Engineer: The target is the phosphate transport regulatory protein PhoU from Mycolicibacterium: MASDLRAVVAAIKNVADVERMGALALHVAKVVRRRHPAHALPEDVNGYFAEMGRIAVEIGDTTKSVVLERDPHQAAQLRHDDDAMDDLHRHLFTVLMDREWTHDVPSAVDVTLLGRYYERFADHAVEIARRVIYQATGATEIPD

The starting nanobody, numbered sequentially along its chain, is: EVQLVESGGGLVQAGGSLRLSCVASGISSISPWMAWYRQPPGNERDWVATIIGDSTDYADSVKGRFTVSRDNAKNTLYLQMNSLEPEDTATYYCWDYRKRIWGQGTLVTVSS

A model of the two together, with the target as the first chain:
Amino acid sequence: MASDLRAVVAAIKNVADVERMGALALHVAKVVRRRHPAHALPEDVNGYFAEMGRIAVEIGDTTKSVVLERDPHQAAQLRHDDDAMDDLHRHLFTVLMDREWTHDVPSAVDVTLLGRYYERFADHAVEIARRVIYQATGATEIPD
Amino acid sequence: EVQLVESGGGLVQAGGSLRLSCVASGISSISPWMAWYRQPPGNERDWVATIIGDSTDYADSVKGRFTVSRDNAKNTLYLQMNSLEPEDTATYYCWDYRKRIWGQGTLVTVSS
């Protein structure tokens, strides 16, 4: 009885995190659509967003596997992917702020927003993983 | 086990050039997202250059003199270092952001 209620509460919270991940993906799509084709992002950041996109797809796939299989190794993979996303976002910020930015301000704003959307997408996936592993094992942290 | 192996370091006169290589051991490939770092003697490891797909970025101290590139057919990351200065003396490391592994380093010494 109590474990069934706890499982239902965890599922409700996981659904909320998945919904936020979807909303963040939609925000990314809206920025891309708004800028296409006339105002493409500067070429010097294309690699950053291509890699962020690749990581986000992997995060989505691994999150599905964590939810279905409750495997701590897959949850650890999500944390490593989140670390990679955080590093990429931090480096992108350095390009924008600590180096001579040669592009217009609207582009800098859009690059900043996109970076934040990807970072938050990964954060929600890690929260799902943490919750799933806690429910399965009682551990409060994802193992390394 | 995957390891990154740097090579190409050595002693060079100021104004000279070197090309460093970084290759993944075994059947692994290097990631689209790689970097070069360097550690001068007695100092912390400093960022030098990053390559992410087709995008590159450089520390101010090396911009215009160093070029990072990748040859996917050879599974190799390169750092072309031109107009070398004594301040470039360091152990150079490659870093794979996705695999989160360092190479063992290759020493570059630039003399006056």
């Amino acid at each position: 009885m109590a474990s069934d209620l706890r499982a239902v509460v965890a599922a409700i919270k996981n659904v909320a995190d998945v919904e936020r991940m979807g909303a963040l993906a939609l925000h990314v799509a809206k920025v891309v659509r708004r800028r296409h084709p006339a105002h493409a992002l500067p070429e010097d950041v294309n690699g950053y967003f291509a890699e962020m996109g690749r990581i986000a797809v992997e995060i989505g796939d691994t999150t599905k596997s964590v939810v279905l299989e409750r495997d701590p190794h897959q949850a650890a993979q999500l944390r490593h992917d989140d670390d990679a996303m955080d590093d990429l976002h931090r480096h992108l910020f350095t390009v924008l702020m600590d180096r001579e930015w040669t592009h217009d301000v609207p582009s800098a704003v859009d690059v900043t927003l996109l970076g934040r959307y990807y970072e938050r997408f990964a954060d929600h996936a890690v929260e799902i993983a943490r919750r799933v592993i806690y429910q399965a094992t009682g551990a409060t942290e994802i193992p390394d | 086990e995957v390891q990154l192996v740097e090579s190409g370091g050595g002693l060079v006169q100021a104004g000279g050039s070197l090309r460093l290589s970084c290759v993944a051991s075994g059947i692994s490939s290097i990631s689209p997202w790689m970097a070069w770092y360097r550690q001068p003697p007695g100092n912390e490891r400093d960022w030098v250059a990053t390559i992410i797909g087709d995008s590159t970025d450089y520390a101010d101290s090396v911009k215009g003199r160093f070029t990072v590139s990748r040859d996917n057919a050879k599974n190799t990351l390169y750092l072309q270092m031109n107009s070398l200065e004594p301040e470039d003396t360091a152990t150079y490391y490659c870093w794979d952001y996705r695999k989160r592994i360092w190479g063992q380093g290759t020493l570059v010494t630039v003399s006056s």

Analyst: All structures and outcomes here come from predictions, not from measurements.

Engineer: The first step is A59S in the binder's CDR2, where alanine makes no lasting contact with PhoU. What happens?

Analyst: Predicted binding is essentially unchanged, so the starting design remains the current lead. Serine finds no steady partner either.

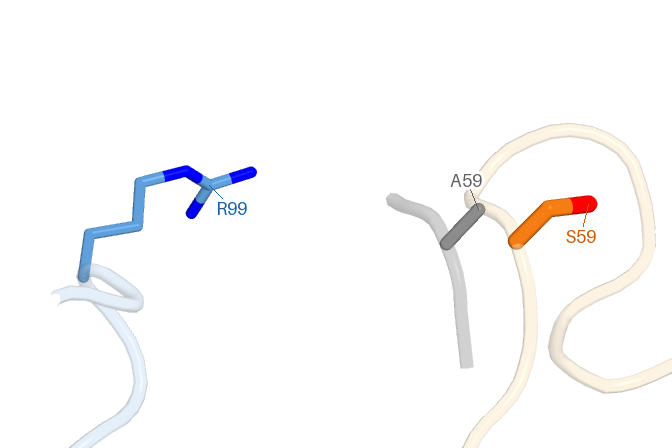
A59S near target Arg99, with the old side chain in gray, the new one in orange and target residues in blue. Only one of the repeated predictions is pictured each time, with dashes for its possible hydrogen bonds; the text follows the consensus of the predictions, so the two can differ.

Engineer: What about R98L in CDR3? The arginine lies against target Glu51 and Ile55 and forms salt bridges with Glu51, Glu58 and Asp81.

Analyst: Predicted affinity decreases, and the change is dropped. The model cannot place this variant reliably. Leucine probably suits the acidic patch poorly because it offers neither charge nor hydrogen bonds.

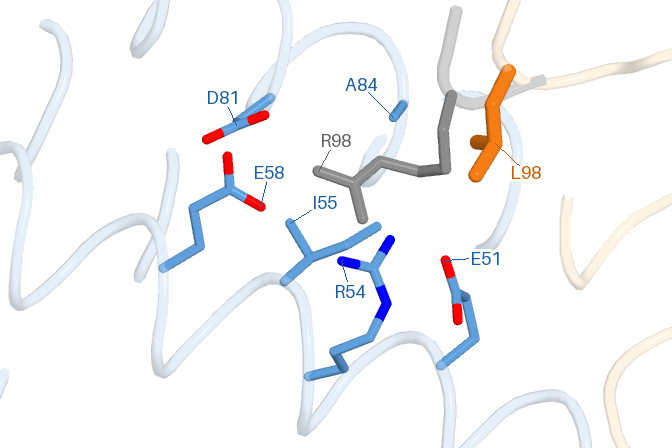
R98L with target Glu51, Ile55, Glu58 and Asp81.

Engineer: And I52Q? This CDR2 isoleucine rests on target Gly47, Tyr48 and Glu51.

Analyst: Computed binding goes down, so isoleucine stays. No dependable binding geometry emerges, but a longer, polar side chain may fit badly against this stretch of helix.

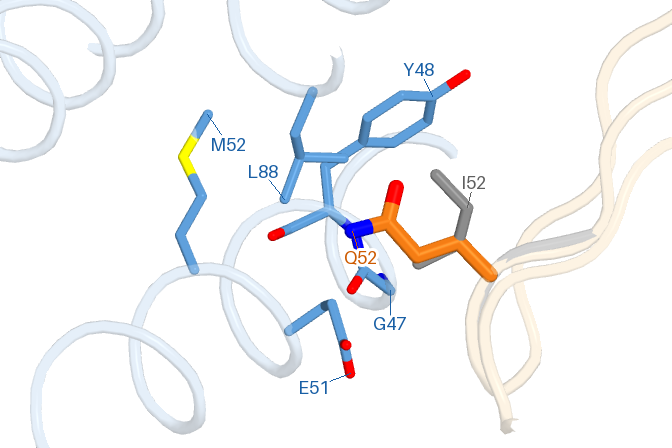
I52Q overlaid on the earlier design's pose, with target Gly47, Tyr48 and Glu51.

Engineer: Next is S55D+Y58S in CDR2. Ser55 hydrogen-bonds to the backbone of target Glu43, Asp44 and Gly47 and touches Tyr48, while Tyr58 only grazes target Arg99.

Analyst: The pair is less likely to bind, by the model, and is discarded. Its placement is uncertain. Aspartate could be repelled by the nearby acidic residues, though the two changes cannot be separated.

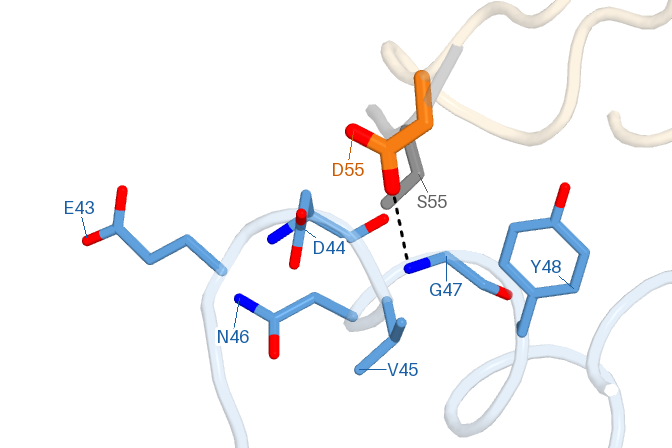
S55D beside target Glu43, Asp44, Gly47 and Tyr48.

Engineer: How does I52V fare, at the isoleucine resting on target Gly47, Tyr48 and Glu51?

Analyst: Predicted affinity increases, making this the current lead. Valine keeps those contacts and adds target Leu88. Elsewhere, binder Asp57 and Arg100 lose their salt bridges to target Arg99 and Asp87, while binder Lys63 escapes a like-charge approach to Arg99. The smaller hydrophobic side chain may let the loop settle more snugly.

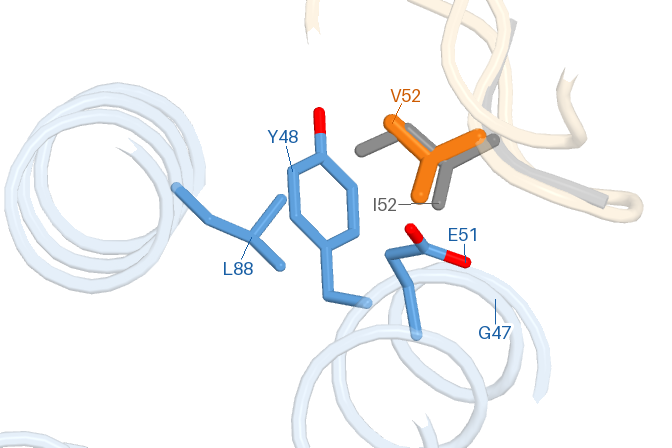
I52V with target Gly47, Tyr48, Glu51 and Leu88.

Engineer: Now W33Y in CDR1, where tryptophan covers target Glu51, Ala84, Asp87 and Leu88?

Analyst: Predicted binding is much stronger, and the change is carried forward. Tyrosine gives up Ala84 but hydrogen-bonds to the backbone of Asp87 and Leu88, so it likely adds a polar anchor to the aromatic packing. Binder Tyr97 gains contact with target Asp87, and binder Arg100 reaches Asp83 and regains its Asp87 salt bridge. Binder Trp47 loses touch with target His91.

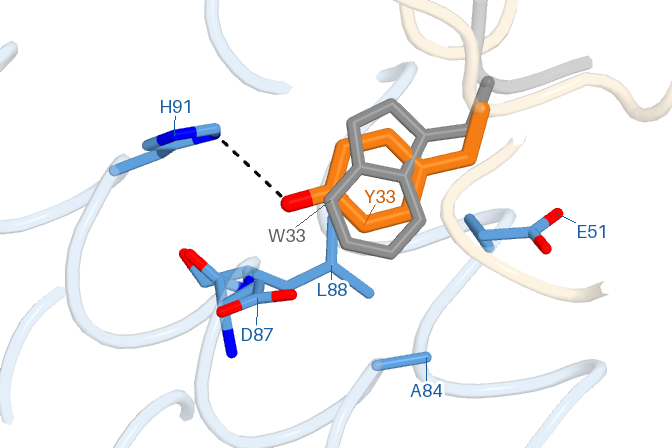
W33Y with target Glu51, Ala84, Asp87 and Leu88.

Engineer: In the current lead, CDR2's Asp57 sits near a like charge, target Asp98. What does D57N do?

Analyst: Computed binding goes down, so it is not kept. Asparagine merely brushes target Tyr48 and Val95. Removing a repulsion would ordinarily help, and the contacts don't explain the decline.

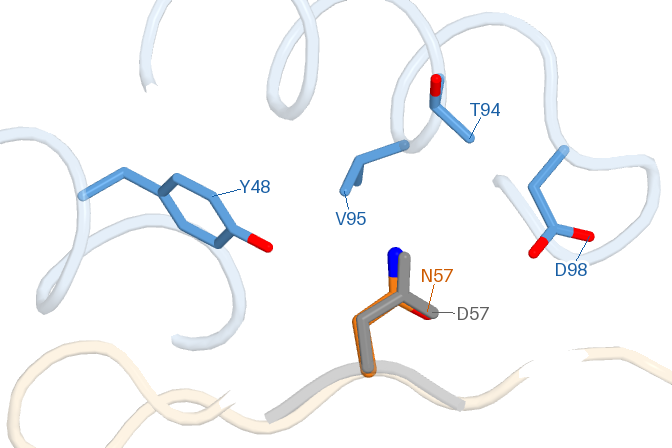
D57N with target Tyr48, Val95 and Asp98.

Engineer: And R98N? Binder Arg98 pairs with target Glu51, Glu58 and Asp81 and leans on Ile55, with the positive Arg54 close by.

Analyst: Predicted affinity holds about level, and the current lead keeps arginine. Asparagine hydrogen-bonds to Glu51. That bond, plus relief from Arg54, may offset the lost salt bridges, suggesting that polarity matters more here than charge itself.

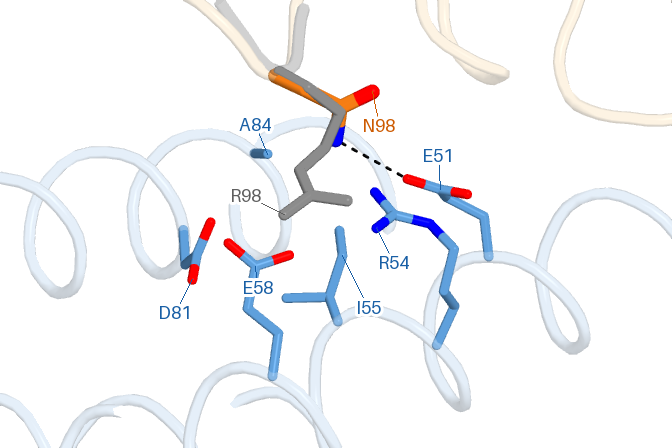
R98N with target Glu51, Arg54, Glu58 and Asp81.

Engineer: Then comes P32L+S55R. CDR1's Pro32 touches target Glu51 and Arg54, and Ser55 bonds to the backbone of target Asp44 and Gly47 while touching Tyr48.

Analyst: Predicted binding is much weaker, and both are dropped. Leucine retains only Arg54. Arginine gains a salt bridge to Asp44 and contact with Val95 but loses the Gly47 hydrogen bond. Either its bulk or the loss of proline's rigidity could be responsible.

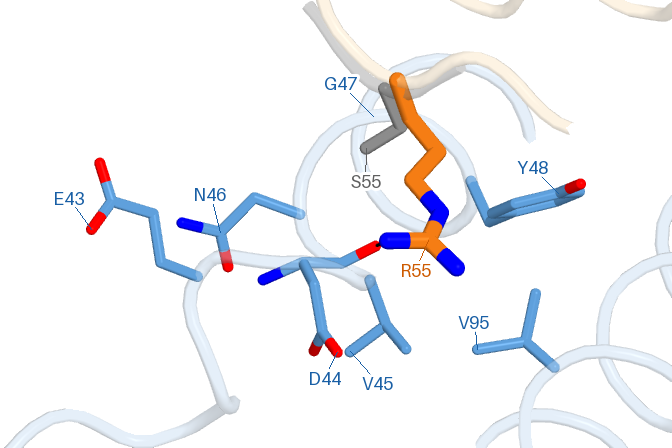
S55R with target Asp44, Gly47, Tyr48 and Val95.

Engineer: What of D57H, replacing the binder aspartate near target Asp98?

Analyst: Predicted affinity decreases, so aspartate stays. Histidine only skims target Tyr48, Thr94, Val95 and Asp98. As with asparagine, the contacts give no clear cause.

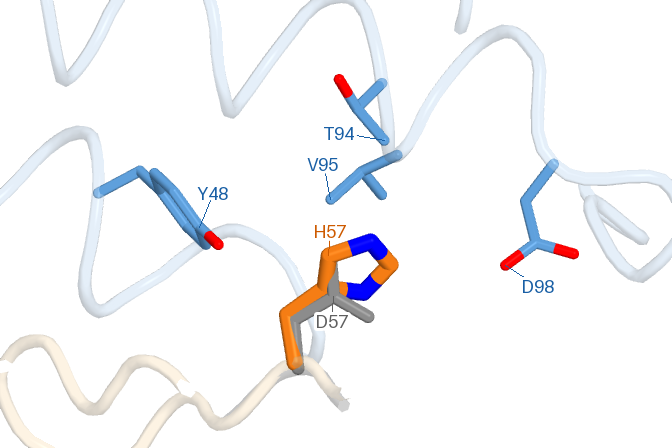
D57H with target Tyr48, Thr94, Val95 and Asp98.

Engineer: Consider Y33W+T50I. Tyr33 lies on target Glu51, Asp87 and Leu88, bonding to the backbone of the latter two, and CDR2's Thr50 touches target His91.

Analyst: Computed binding goes down sharply, and the current lead stands. Isoleucine still meets His91 and tryptophan recovers Ala84, but the backbone bonds vanish. Binder Pro32, Tyr97 and Arg100 also lose contact with target Glu51, Asp87 and His80, respectively. The earlier W33Y result points toward the loss of tyrosine, although isoleucine may contribute.

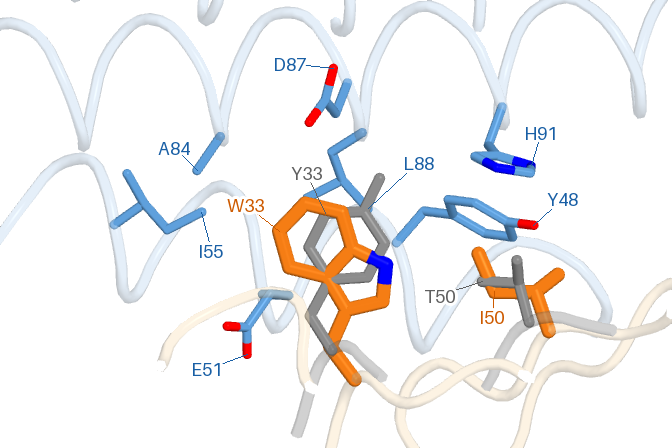
Y33W+T50I with target Glu51, Ala84, Asp87, Leu88 and His91.

Engineer: How about T50H+D57N, with Thr50 against target His91 and Asp57 near target Asp98?

Analyst: This variant is more likely to bind, by the model, and becomes the current lead with both changes. His50 keeps the His91 contact and also packs against and hydrogen-bonds to target Tyr48. Asn57 just grazes target Tyr48, Thr94 and Val95. Since D57N alone lowers predicted affinity, the gain likely comes from histidine spanning the gap between two target helices.

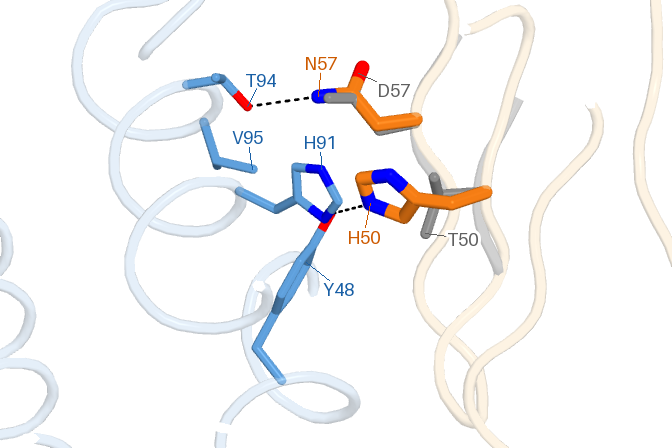
T50H+D57N with target Tyr48, His91, Thr94 and Val95.

Engineer: And T56D, at a CDR2 threonine in faint contact with target Tyr48?

Analyst: Computed binding hardly moves, and threonine is retained. Aspartate makes the same glancing contact, so this position seems peripheral.

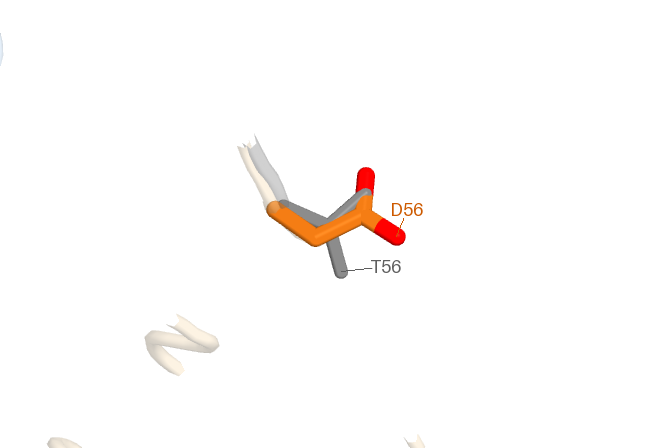
T56D, with no target residue near enough to draw.

Engineer: Next is Y33R+H50I. Tyr33 has its contacts with target Glu51, Asp87 and Leu88 and now also hydrogen-bonds to His91, while His50 spans target Tyr48 and His91.

Analyst: Predicted affinity decreases steeply, so neither is kept. The model finds no convincing arrangement. Removing both hydrogen-bonding rings plausibly undoes the core of the interface, but their shares are unknown.

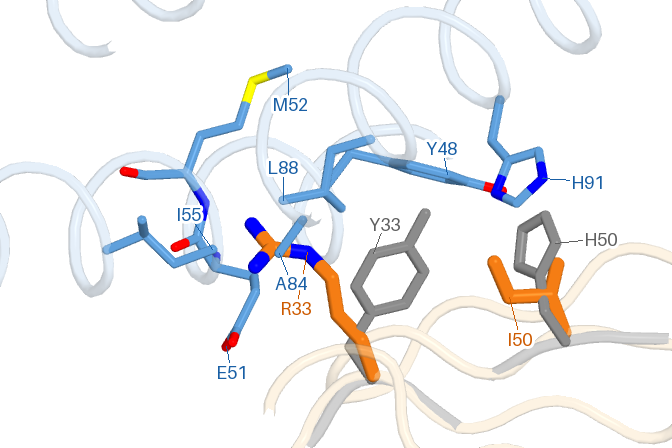
Y33R+H50I overlaid on the earlier design's pose, with target Tyr48, Glu51, Leu88 and His91.

Engineer: What happens with P32M+R98F? Pro32 touches target Glu51, and Arg98 has its salt bridges to target Glu51, Glu58 and Asp81 alongside Ile55.

Analyst: The pair is far less likely to bind, by the model, and is set aside. Its position on PhoU is unresolved. Phenylalanine, like leucine, may be too nonpolar for the acidic patch, though replacing proline could also matter.

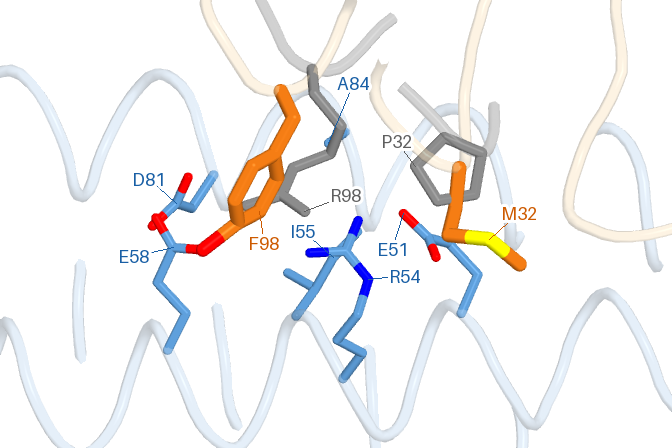
P32M+R98F with target Glu51, Ile55, Glu58 and Asp81.

Engineer: And S55L, at the serine that bonds to the backbone of target Asp44 and Gly47 and touches Tyr48?

Analyst: Predicted binding is far weaker, so serine stays. There is no trustworthy pose to inspect, but leucine is bulkier and lacks a hydroxyl for those bonds. Because this change comes alone, it supports a preference for a small hydrogen-bonding side chain here.

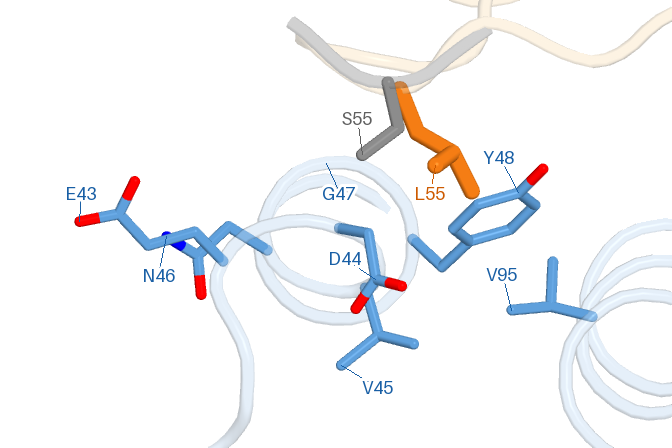
S55L overlaid on the earlier design's pose, with target Asp44, Gly47 and Tyr48.

Engineer: Which design is best overall?

Analyst: The one carrying W33Y+T50H+I52V+D57N, with a confidently modelled interface and much stronger predicted binding than the start. Its sequence is: EVQLVESGGGLVQAGGSLRLSCVASGISSISPYMAWYRQPPGNERDWVAHIVGDSTNYADSVKGRFTVSRDNAKNTLYLQMNSLEPEDTATYYCWDYRKRIWGQGTLVTVSS

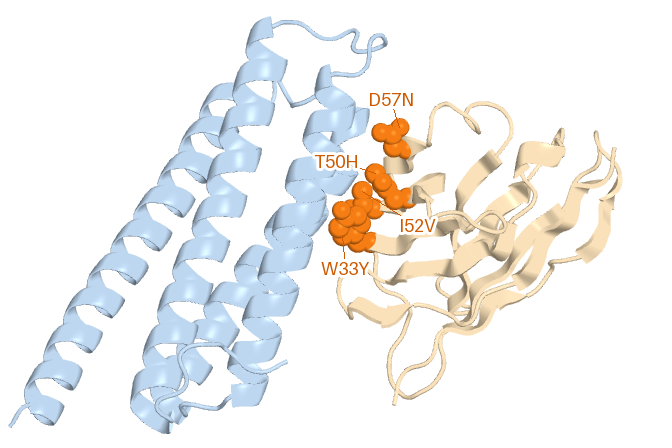
The final complex, with PhoU in pale blue, the binder in pale orange and side chains that differ from the start as orange spheres.

Engineer: So what does this target want from a binder?

Analyst: The predictions favor tyrosine at binder position 33, bonding to target Asp87, Leu88 and His91, and histidine at 50, linking target Tyr48 and His91. They favor compact, hydrophobic valine at 52 against target Gly47 and Tyr48, and serine at 55 for the backbone of target Asp44 and Gly47.

Binder position 98 suits a polar partner for target Glu51, with arginine and asparagine doing about equally well. Binder Tyr97 and Arg100 engage target Asp87, and binder Lys63 pairs with target Asp98, though no step changes them. Binder positions 56 and 59 tolerate the changes tried.

The predictions argue against bulk at 55, glutamine at 52, hydrophobic side chains at 98 and neutralizing Asp57 on its own. Pro32 is safest left in place, although it is only ever replaced alongside another change.